# A helical minibinder against a Hyphomicrobiales BLUF domain-containing protein

A tyrosine sits between a hydrophobic patch and a run of acidic and polar side chains on the target, a BLUF domain-containing protein from Hyphomicrobiales. A 71-residue minibinder lays two helices across this mostly helical site. None of the binders here has been made or assayed; all structures and binding effects are computed.

Target sequence: MRFERQRFPLENFTPRRTDPQPTEDRVQSLTRLVYSSESRLVEENRTAELKRMLSTARRLNEDNGITGFLLATTGAFAQVLEGRKETVEETYGRIMLDPRHDNLNLLLDTPIGARIFDKWAMGFADADGTKAFIFGLYGVTPDNDLHRQPLDTVMDLASQFSADHIGK

Starting binder: MSSREEEIIEILIETGRALQEILLVLREERRQLDAEIAAGPSEETREERRIVQAAIDIVKEVRSKIVNLLA

The predicted pose of the binder on its target:
Amino acid sequence: MRFERQRFPLENFTPRRTDPQPTEDRVQSLTRLVYSSESRLVEENRTAELKRMLSTARRLNEDNGITGFLLATTGAFAQVLEGRKETVEETYGRIMLDPRHDNLNLLLDTPIGARIFDKWAMGFADADGTKAFIFGLYGVTPDNDLHRQPLDTVMDLASQFSADHIGK
Amino acid sequence: MSSREEEIIEILIETGRALQEILLVLREERRQLDAEIAAGPSEETREERRIVQAAIDIVKEVRSKIVNLLA
Repeated sequence: MRFERQRFPLENFTPRRTDPQPTEDRVQSLTRLVYSSESRLVEENRTAELKRMLSTARRLNEDNGITGFLLATTGAFAQVLEGRKETVEETYGRIMLDPRHDNLNLLLDTPIGARIFDKWAMGFADADGTKAFIFGLYGVTPDNDLHRQPLDTVMDLASQFSADHIGK
Repeated sequence: MSSREEEIIEILIETGRALQEILLVLREERRQLDAEIAAGPSEETREERRIVQAAIDIVKEVRSKIVNLLA
């Protein structure tokens, strides 16, 4: 545990974990990282580039034990990544260097107890056709695109599109 | 599509948009309550935070149902 855990004083009257011993380093240091960005994809090759991005992300995430969800509009991306802290941060470092987007905004980087998107190496929703209307109901419009949205909007949309198997 | 069906769809759309506006307000209130709790916890403030969170959860659930009907 972290141990900390919380800064609350429950441990004042109870024995606590000692200093870390290598024998019990925990595998449960899960992290959720959420970011948004501006898309640099051009219209004529956008669909092909999205397919390549997803194929690469799904393969690498399976190899690295990462799960998550990617949202896209014509002008923006937002992505949720879940996995071991070191692995998620390393993956985000590579994402920051990807020239297909820029102006990244880190919305969340926090320890979690459980994954939300555990069945998805990378779930995906693009705001085209009927989905653009749904994005609009969450306040995502051309004038207030994904890269201008708060964390809660990104999480609400990702959860809605992944809900086929969760929370019904 | 009948005139009644068009009216129902428009009401659902308007309701979904209103629910998003309500969520923005509720989430701002939650953020303020979290700051108050961090600055000086009180049971009254914690209870207000629980009530706001329950409202957020209900509104999210209703919006999800509306989205499912419109999708």

That tyrosine is Tyr138, and every target residue discussed is numbered 130 or above. The binder's Gln20, Arg63 and Val67 surround it. On one side, binder Ile13 and Leu70 meet target Phe133. On the other, binder Arg27, Arg30, Lys60 and Arg63 form salt bridges to the patch made by Asp152 and Asp156. This starting binder is the current lead until a design outranks it.

## V67F/A71F

Consider V67F/A71F, which is predicted to worsen binding greatly. Val67, on helix 2, nestles among target Ile134, Tyr138 and Gln160, while the terminal Ala71 just grazes Ile134. With both phenylalanines, the binder cannot be placed reliably. Crowding is plausible, though neither ring can be blamed separately.

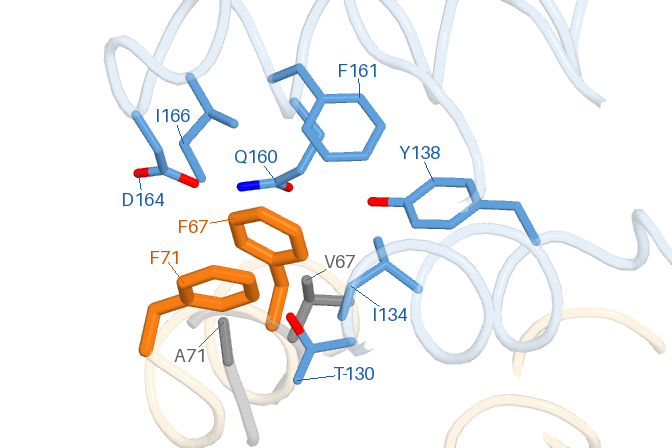
V67F/A71F near target Ile134, Tyr138 and Gln160, with old side chains gray, new ones orange and target residues blue. In every panel, a dashed line is a polar contact in that particular model; the text follows the consensus of the predictions, so the two can differ.

## R17L

Assessed for binding, the R17L design is predicted to be stronger than the current lead. Arg17, on helix 1, hardly reaches target Leu137, whereas leucine rests against it. A nonpolar partner probably covers that side chain better than a charged one. R17L is carried forward.

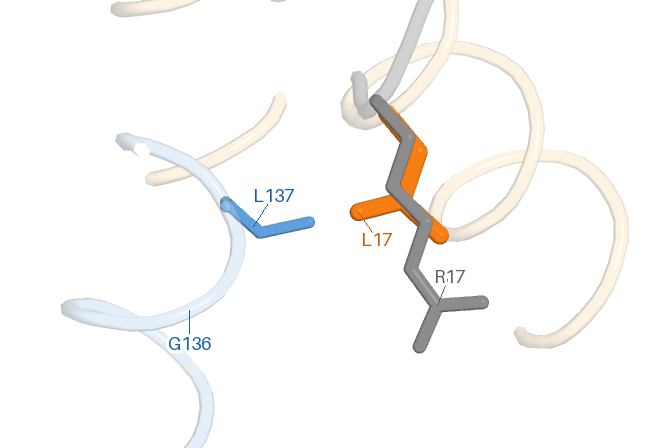
R17L beside target Gly136 and Leu137.

## R63N

The R63N design is expected to bind far less tightly than the current lead. Arg63, on helix 2, lies against target Tyr138 and pairs with Asp156. Asparagine is short and neutral, probably unable to fill both roles, and no dependable binding arrangement emerges.

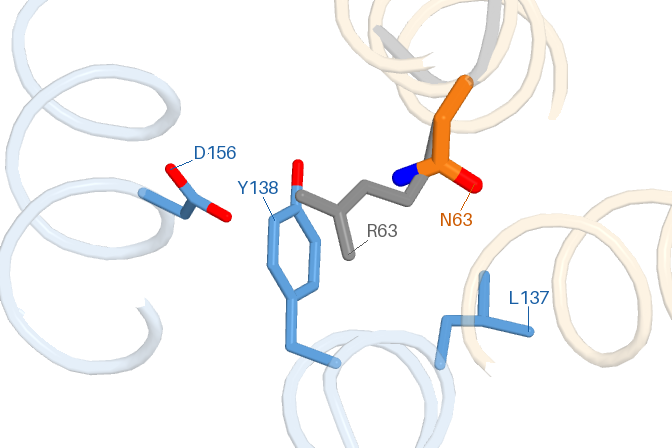
R63N overlaid on the current lead's pose, near target Tyr138 and Asp156.

## Q20I

With Q20I, the binder's predicted hold loosens. Gln20, on helix 1, touches target Tyr138 and hydrogen-bonds to its backbone. Isoleucine contacts Leu137, Tyr138 and Gly139, and binder Val67 now reaches Leu137, but the extra packing apparently does not repay the lost hydrogen bond.

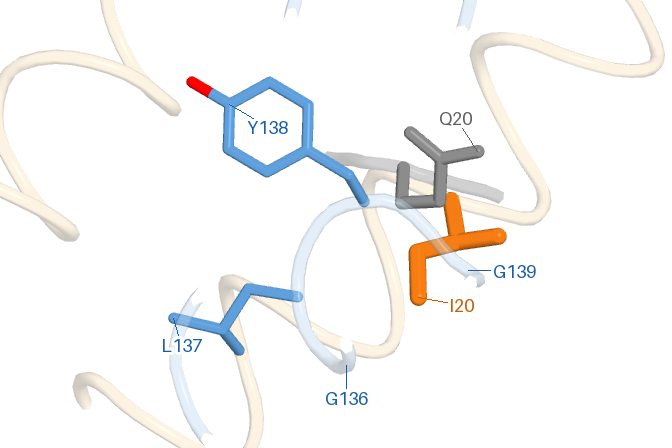
Q20I beside target Leu137, Tyr138 and Gly139.

## R63Y

R63Y is modelled as affinity-lowering. Tyrosine keeps the contact with target Tyr138 and trades the Asp156 salt bridge for a hydrogen bond to the Leu137 backbone. Binder Val67 gains Leu137 and Ala71 gains Ile134, but Leu17 and Gln20 lose their partners. Both the missing charge and the loosened helix 1 may contribute.

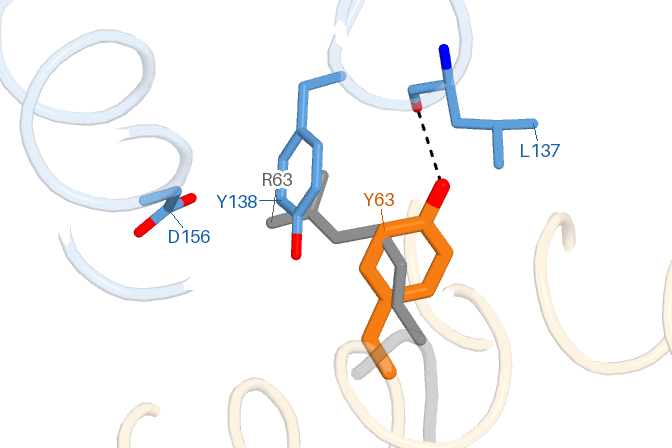
R63Y near target Leu137, Tyr138 and Asp156.

## R30Y/R63V

Consider R30Y/R63V, which is computed to weaken binding. Tyr30, on helix 1, finds no lasting contact in place of arginine's bridge to target Asp152. Val63 still touches Tyr138 but cannot pair with Asp156, and binder Gln20 shifts its hydrogen bond to the Leu137 backbone. Lost charge pairing is the likely cost, with each edit's share unknown.

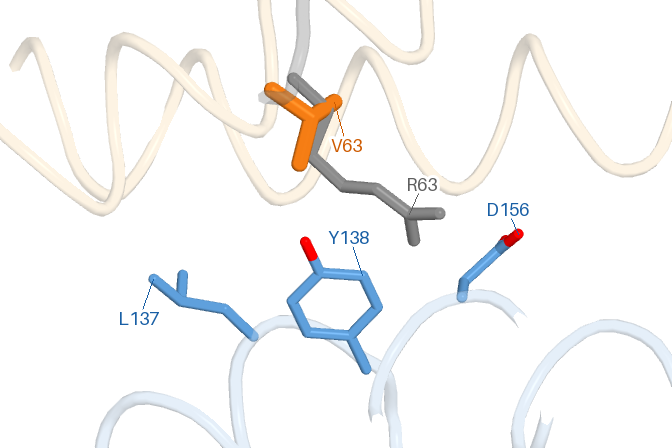
R63V near target Tyr138 and Asp156.

## V67L

Predicted binding for V67L is far weaker than for the current lead. Valine's seat among target Ile134, Tyr138 and Gln160 gives way to a complex with no well-defined arrangement. Leucine is also hydrophobic but is longer and branches farther out, which suggests that shape matters here.

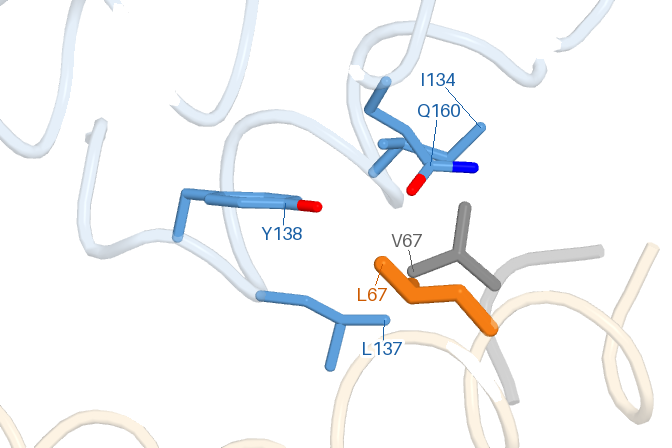
V67L among target Ile134, Tyr138 and Gln160.

## N68S

The N68S design is expected to bind about as well as the current lead. Serine, on helix 2, preserves asparagine's hydrogen bond to target Gln160 and adds another to Asp164, while binder Ser64 gains a backbone hydrogen bond with Gln160. Such bonds may gain little in competition with water. Asn68 stays.

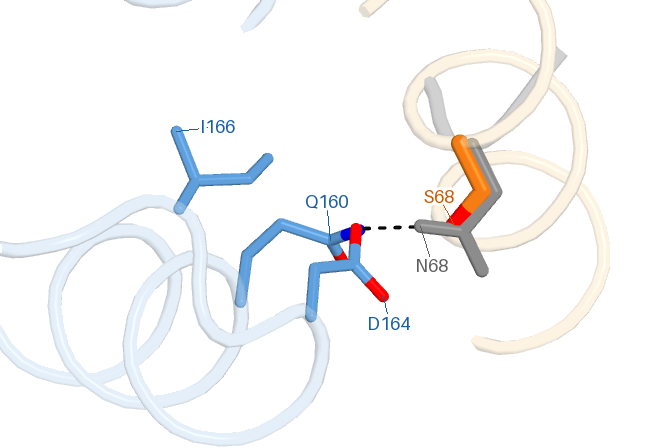
N68S near target Gln160 and Asp164.

## R63P

With R63P, the modelled hold loosens sharply. Proline still touches target Tyr138, but it loses the Asp156 bridge and probably distorts helix 2. Helix 1 contacts shift too: Ile9 and Leu12 meet Phe133, Leu17 moves from Leu137 to Gly139, Gln20 loses its hydrogen bond to Tyr138, and Arg30 releases Asp152.

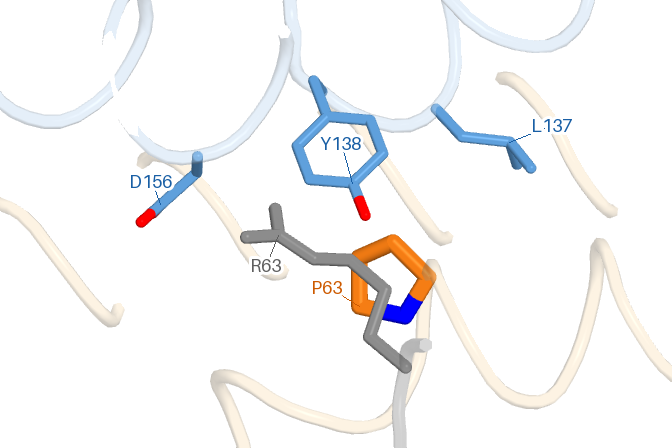
R63P near target Tyr138 and Asp156.

## G16L/L17I

G16L/L17I is predicted to be strongly affinity-lowering. On helix 1, Leu16 presses against target Leu137, which glycine only brushes. However, Ile17 loses that same partner, and binder Gln20 loses its hydrogen bond to Tyr138. Bulk at 16 or branching near the backbone at 17 could be responsible.

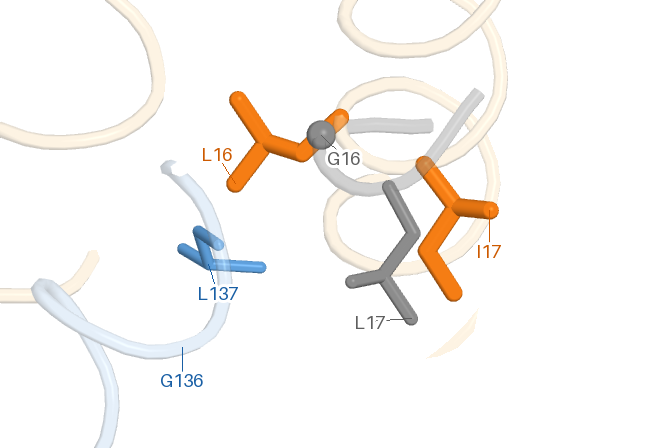
G16L/L17I beside target Gly136 and Leu137.

## L70Y

Consider L70Y, which is expected to make binding much worse. At the end of helix 2, tyrosine keeps leucine's contact with target Phe133 and reaches Thr130. Meanwhile, binder Leu17 parts from Leu137, Val67 from Tyr138 and Asn68 from Gln160. The larger ring may lever the binder out of position.

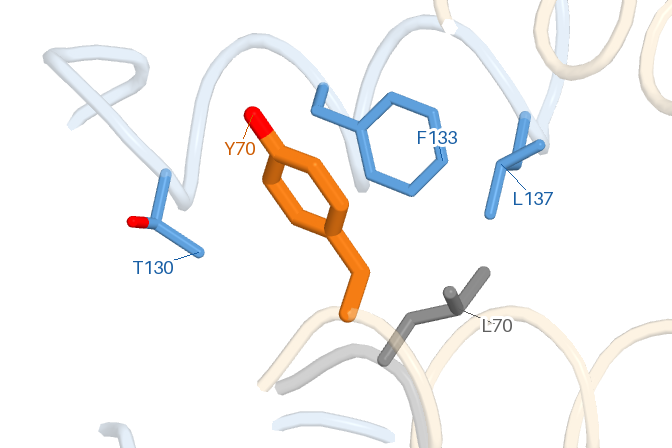
L70Y near target Thr130, Phe133 and Leu137.

## I13T

For I13T, computed binding is stronger than for the current lead. In that lead, Ile13 on helix 1 only skims target Leu137, whereas threonine settles against Phe133. The smaller side chain may seat more easily, though the contacts do not explain why a polar one helps. I13T joins R17L in the current lead.

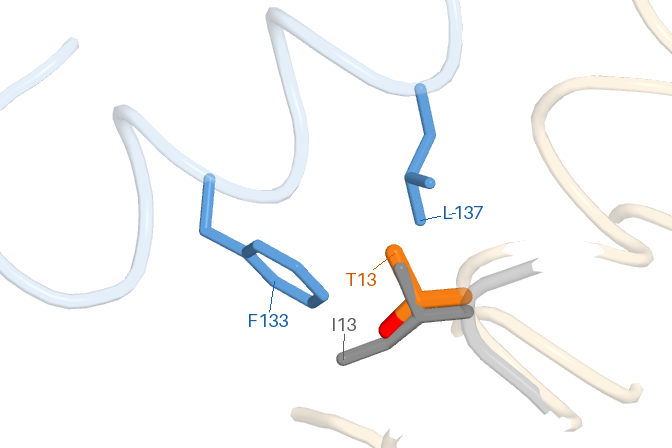
I13T beside target Phe133 and Leu137.

## T13F

The T13F design should, by prediction, bind about as well as the current lead. Phenylalanine retains the contact with target Phe133 and adds Leu137. The position evidently has room for a ring, but broader contact brings no clear benefit, so Thr13 stays.

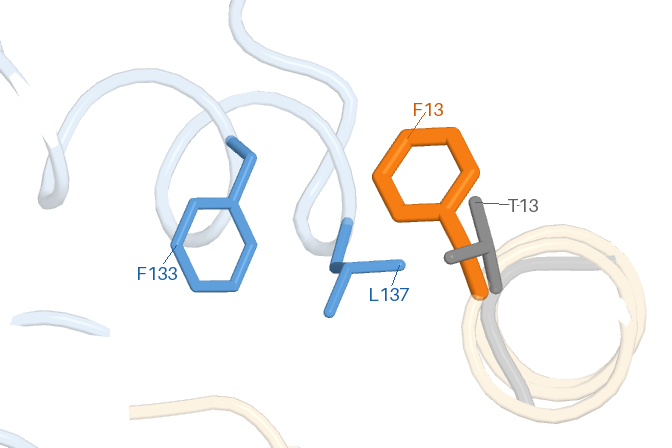
T13F beside target Phe133 and Leu137.

## R27Q/R63N

With R27Q/R63N, the predicted hold becomes far looser. Arg27, on helix 1, bridges target Asp152 and Asp156, and Arg63 also pairs with Asp156. Neutral amides cannot replace those salt bridges, and the binder's placement becomes uncertain. R63N alone is already very costly in an earlier lead, so this says little about R27Q.

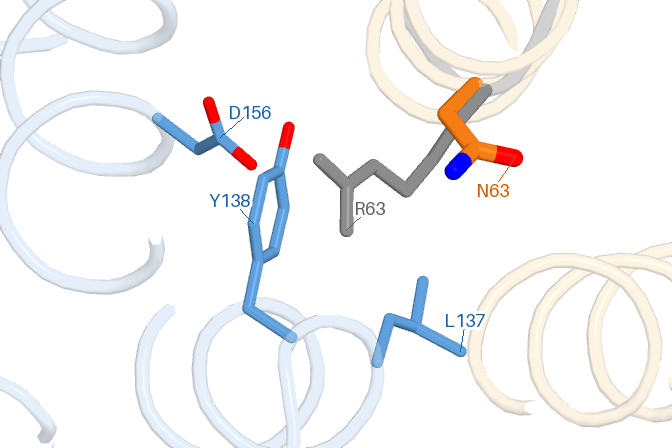
R63N from R27Q/R63N overlaid on the current lead's pose, near target Tyr138 and Asp156.

## V67I

V67I is computed to be affinity-lowering. Isoleucine keeps valine's contacts with target Ile134, Tyr138 and Gln160 and adds Leu137, so contacts alone do not explain the loss. A snug site would fit the pattern: extra volume costs something, but less when valine's branching is preserved.

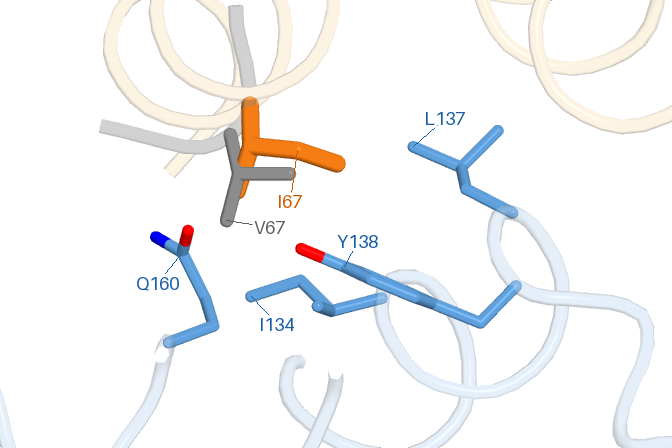
V67I among target Ile134, Leu137, Tyr138 and Gln160.

## G16A/A71Q

Consider G16A/A71Q, which is predicted to improve binding. Ala16 turns glycine's glancing touch on target Leu137 into close contact, and may also steady helix 1. Where Ala71 only brushes Ile134 and Ile166, glutamine lies against Ile134 and hydrogen-bonds to Asp164. Either edit or both could supply the gain, and both are carried forward.

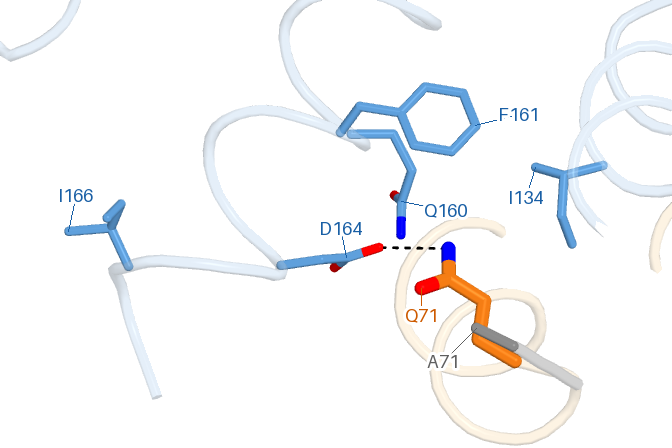
A71Q near target Ile134, Asp164 and Ile166.

## L70E

The L70E design is expected to bind far less tightly than the current lead. Glutamate touches target Phe133 just as leucine does, so the cause probably lies in chemistry: a carboxylate is costly to strip of water beside a nonpolar ring.

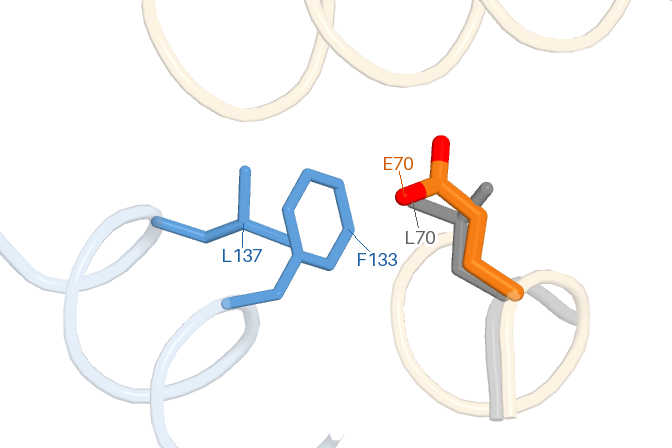
L70E near target Phe133 and Leu137.

## I13T/G16A/R17L/A71Q and what the target favors

The best design overall carries I13T/G16A/R17L/A71Q. It is predicted to bind far better than the starting binder, with a confidently modelled interface.

Final binder: MSSREEEIIEILTETALALQEILLVLREERRQLDAEIAAGPSEETREERRIVQAAIDIVKEVRSKIVNLLQ

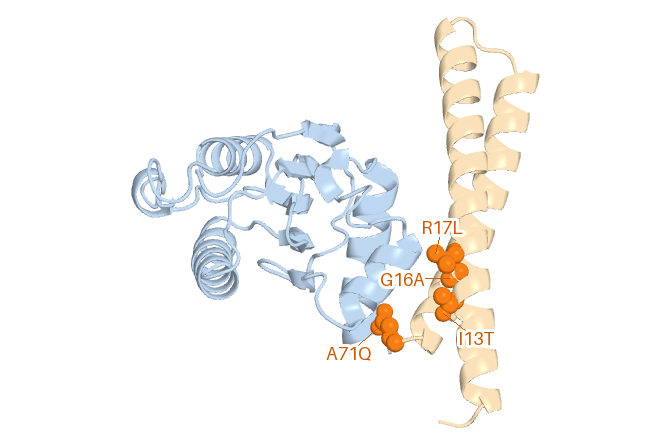
The final complex, with the target pale blue, the binder pale orange and side chains that differ from the start as orange spheres.

Around target Tyr138, the predictions favor a binder with glutamine at 20 to hydrogen-bond to the backbone, valine at 67 for a close fit, and arginine at 63 to cover the ring while reaching Asp156. Binder Arg27, Arg30 and Lys60 complete the charge pairing with Asp152 and Asp156, though none is varied alone.

Over target Phe133 and Leu137, they favor leucine at binder positions 17 and 70, with threonine or phenylalanine at 13. Alanine at 16 is favored together with glutamine at 71. Polar side chains at 64 and 68 meet target Gln160, and asparagine and serine serve about equally at 68.

The predictions argue against replacing Arg63, enlarging Val67, putting tyrosine or glutamate at 70, or combining Leu16 with Ile17. They also disfavor extra packing that comes at the cost of Gln20's hydrogen bond to the target backbone.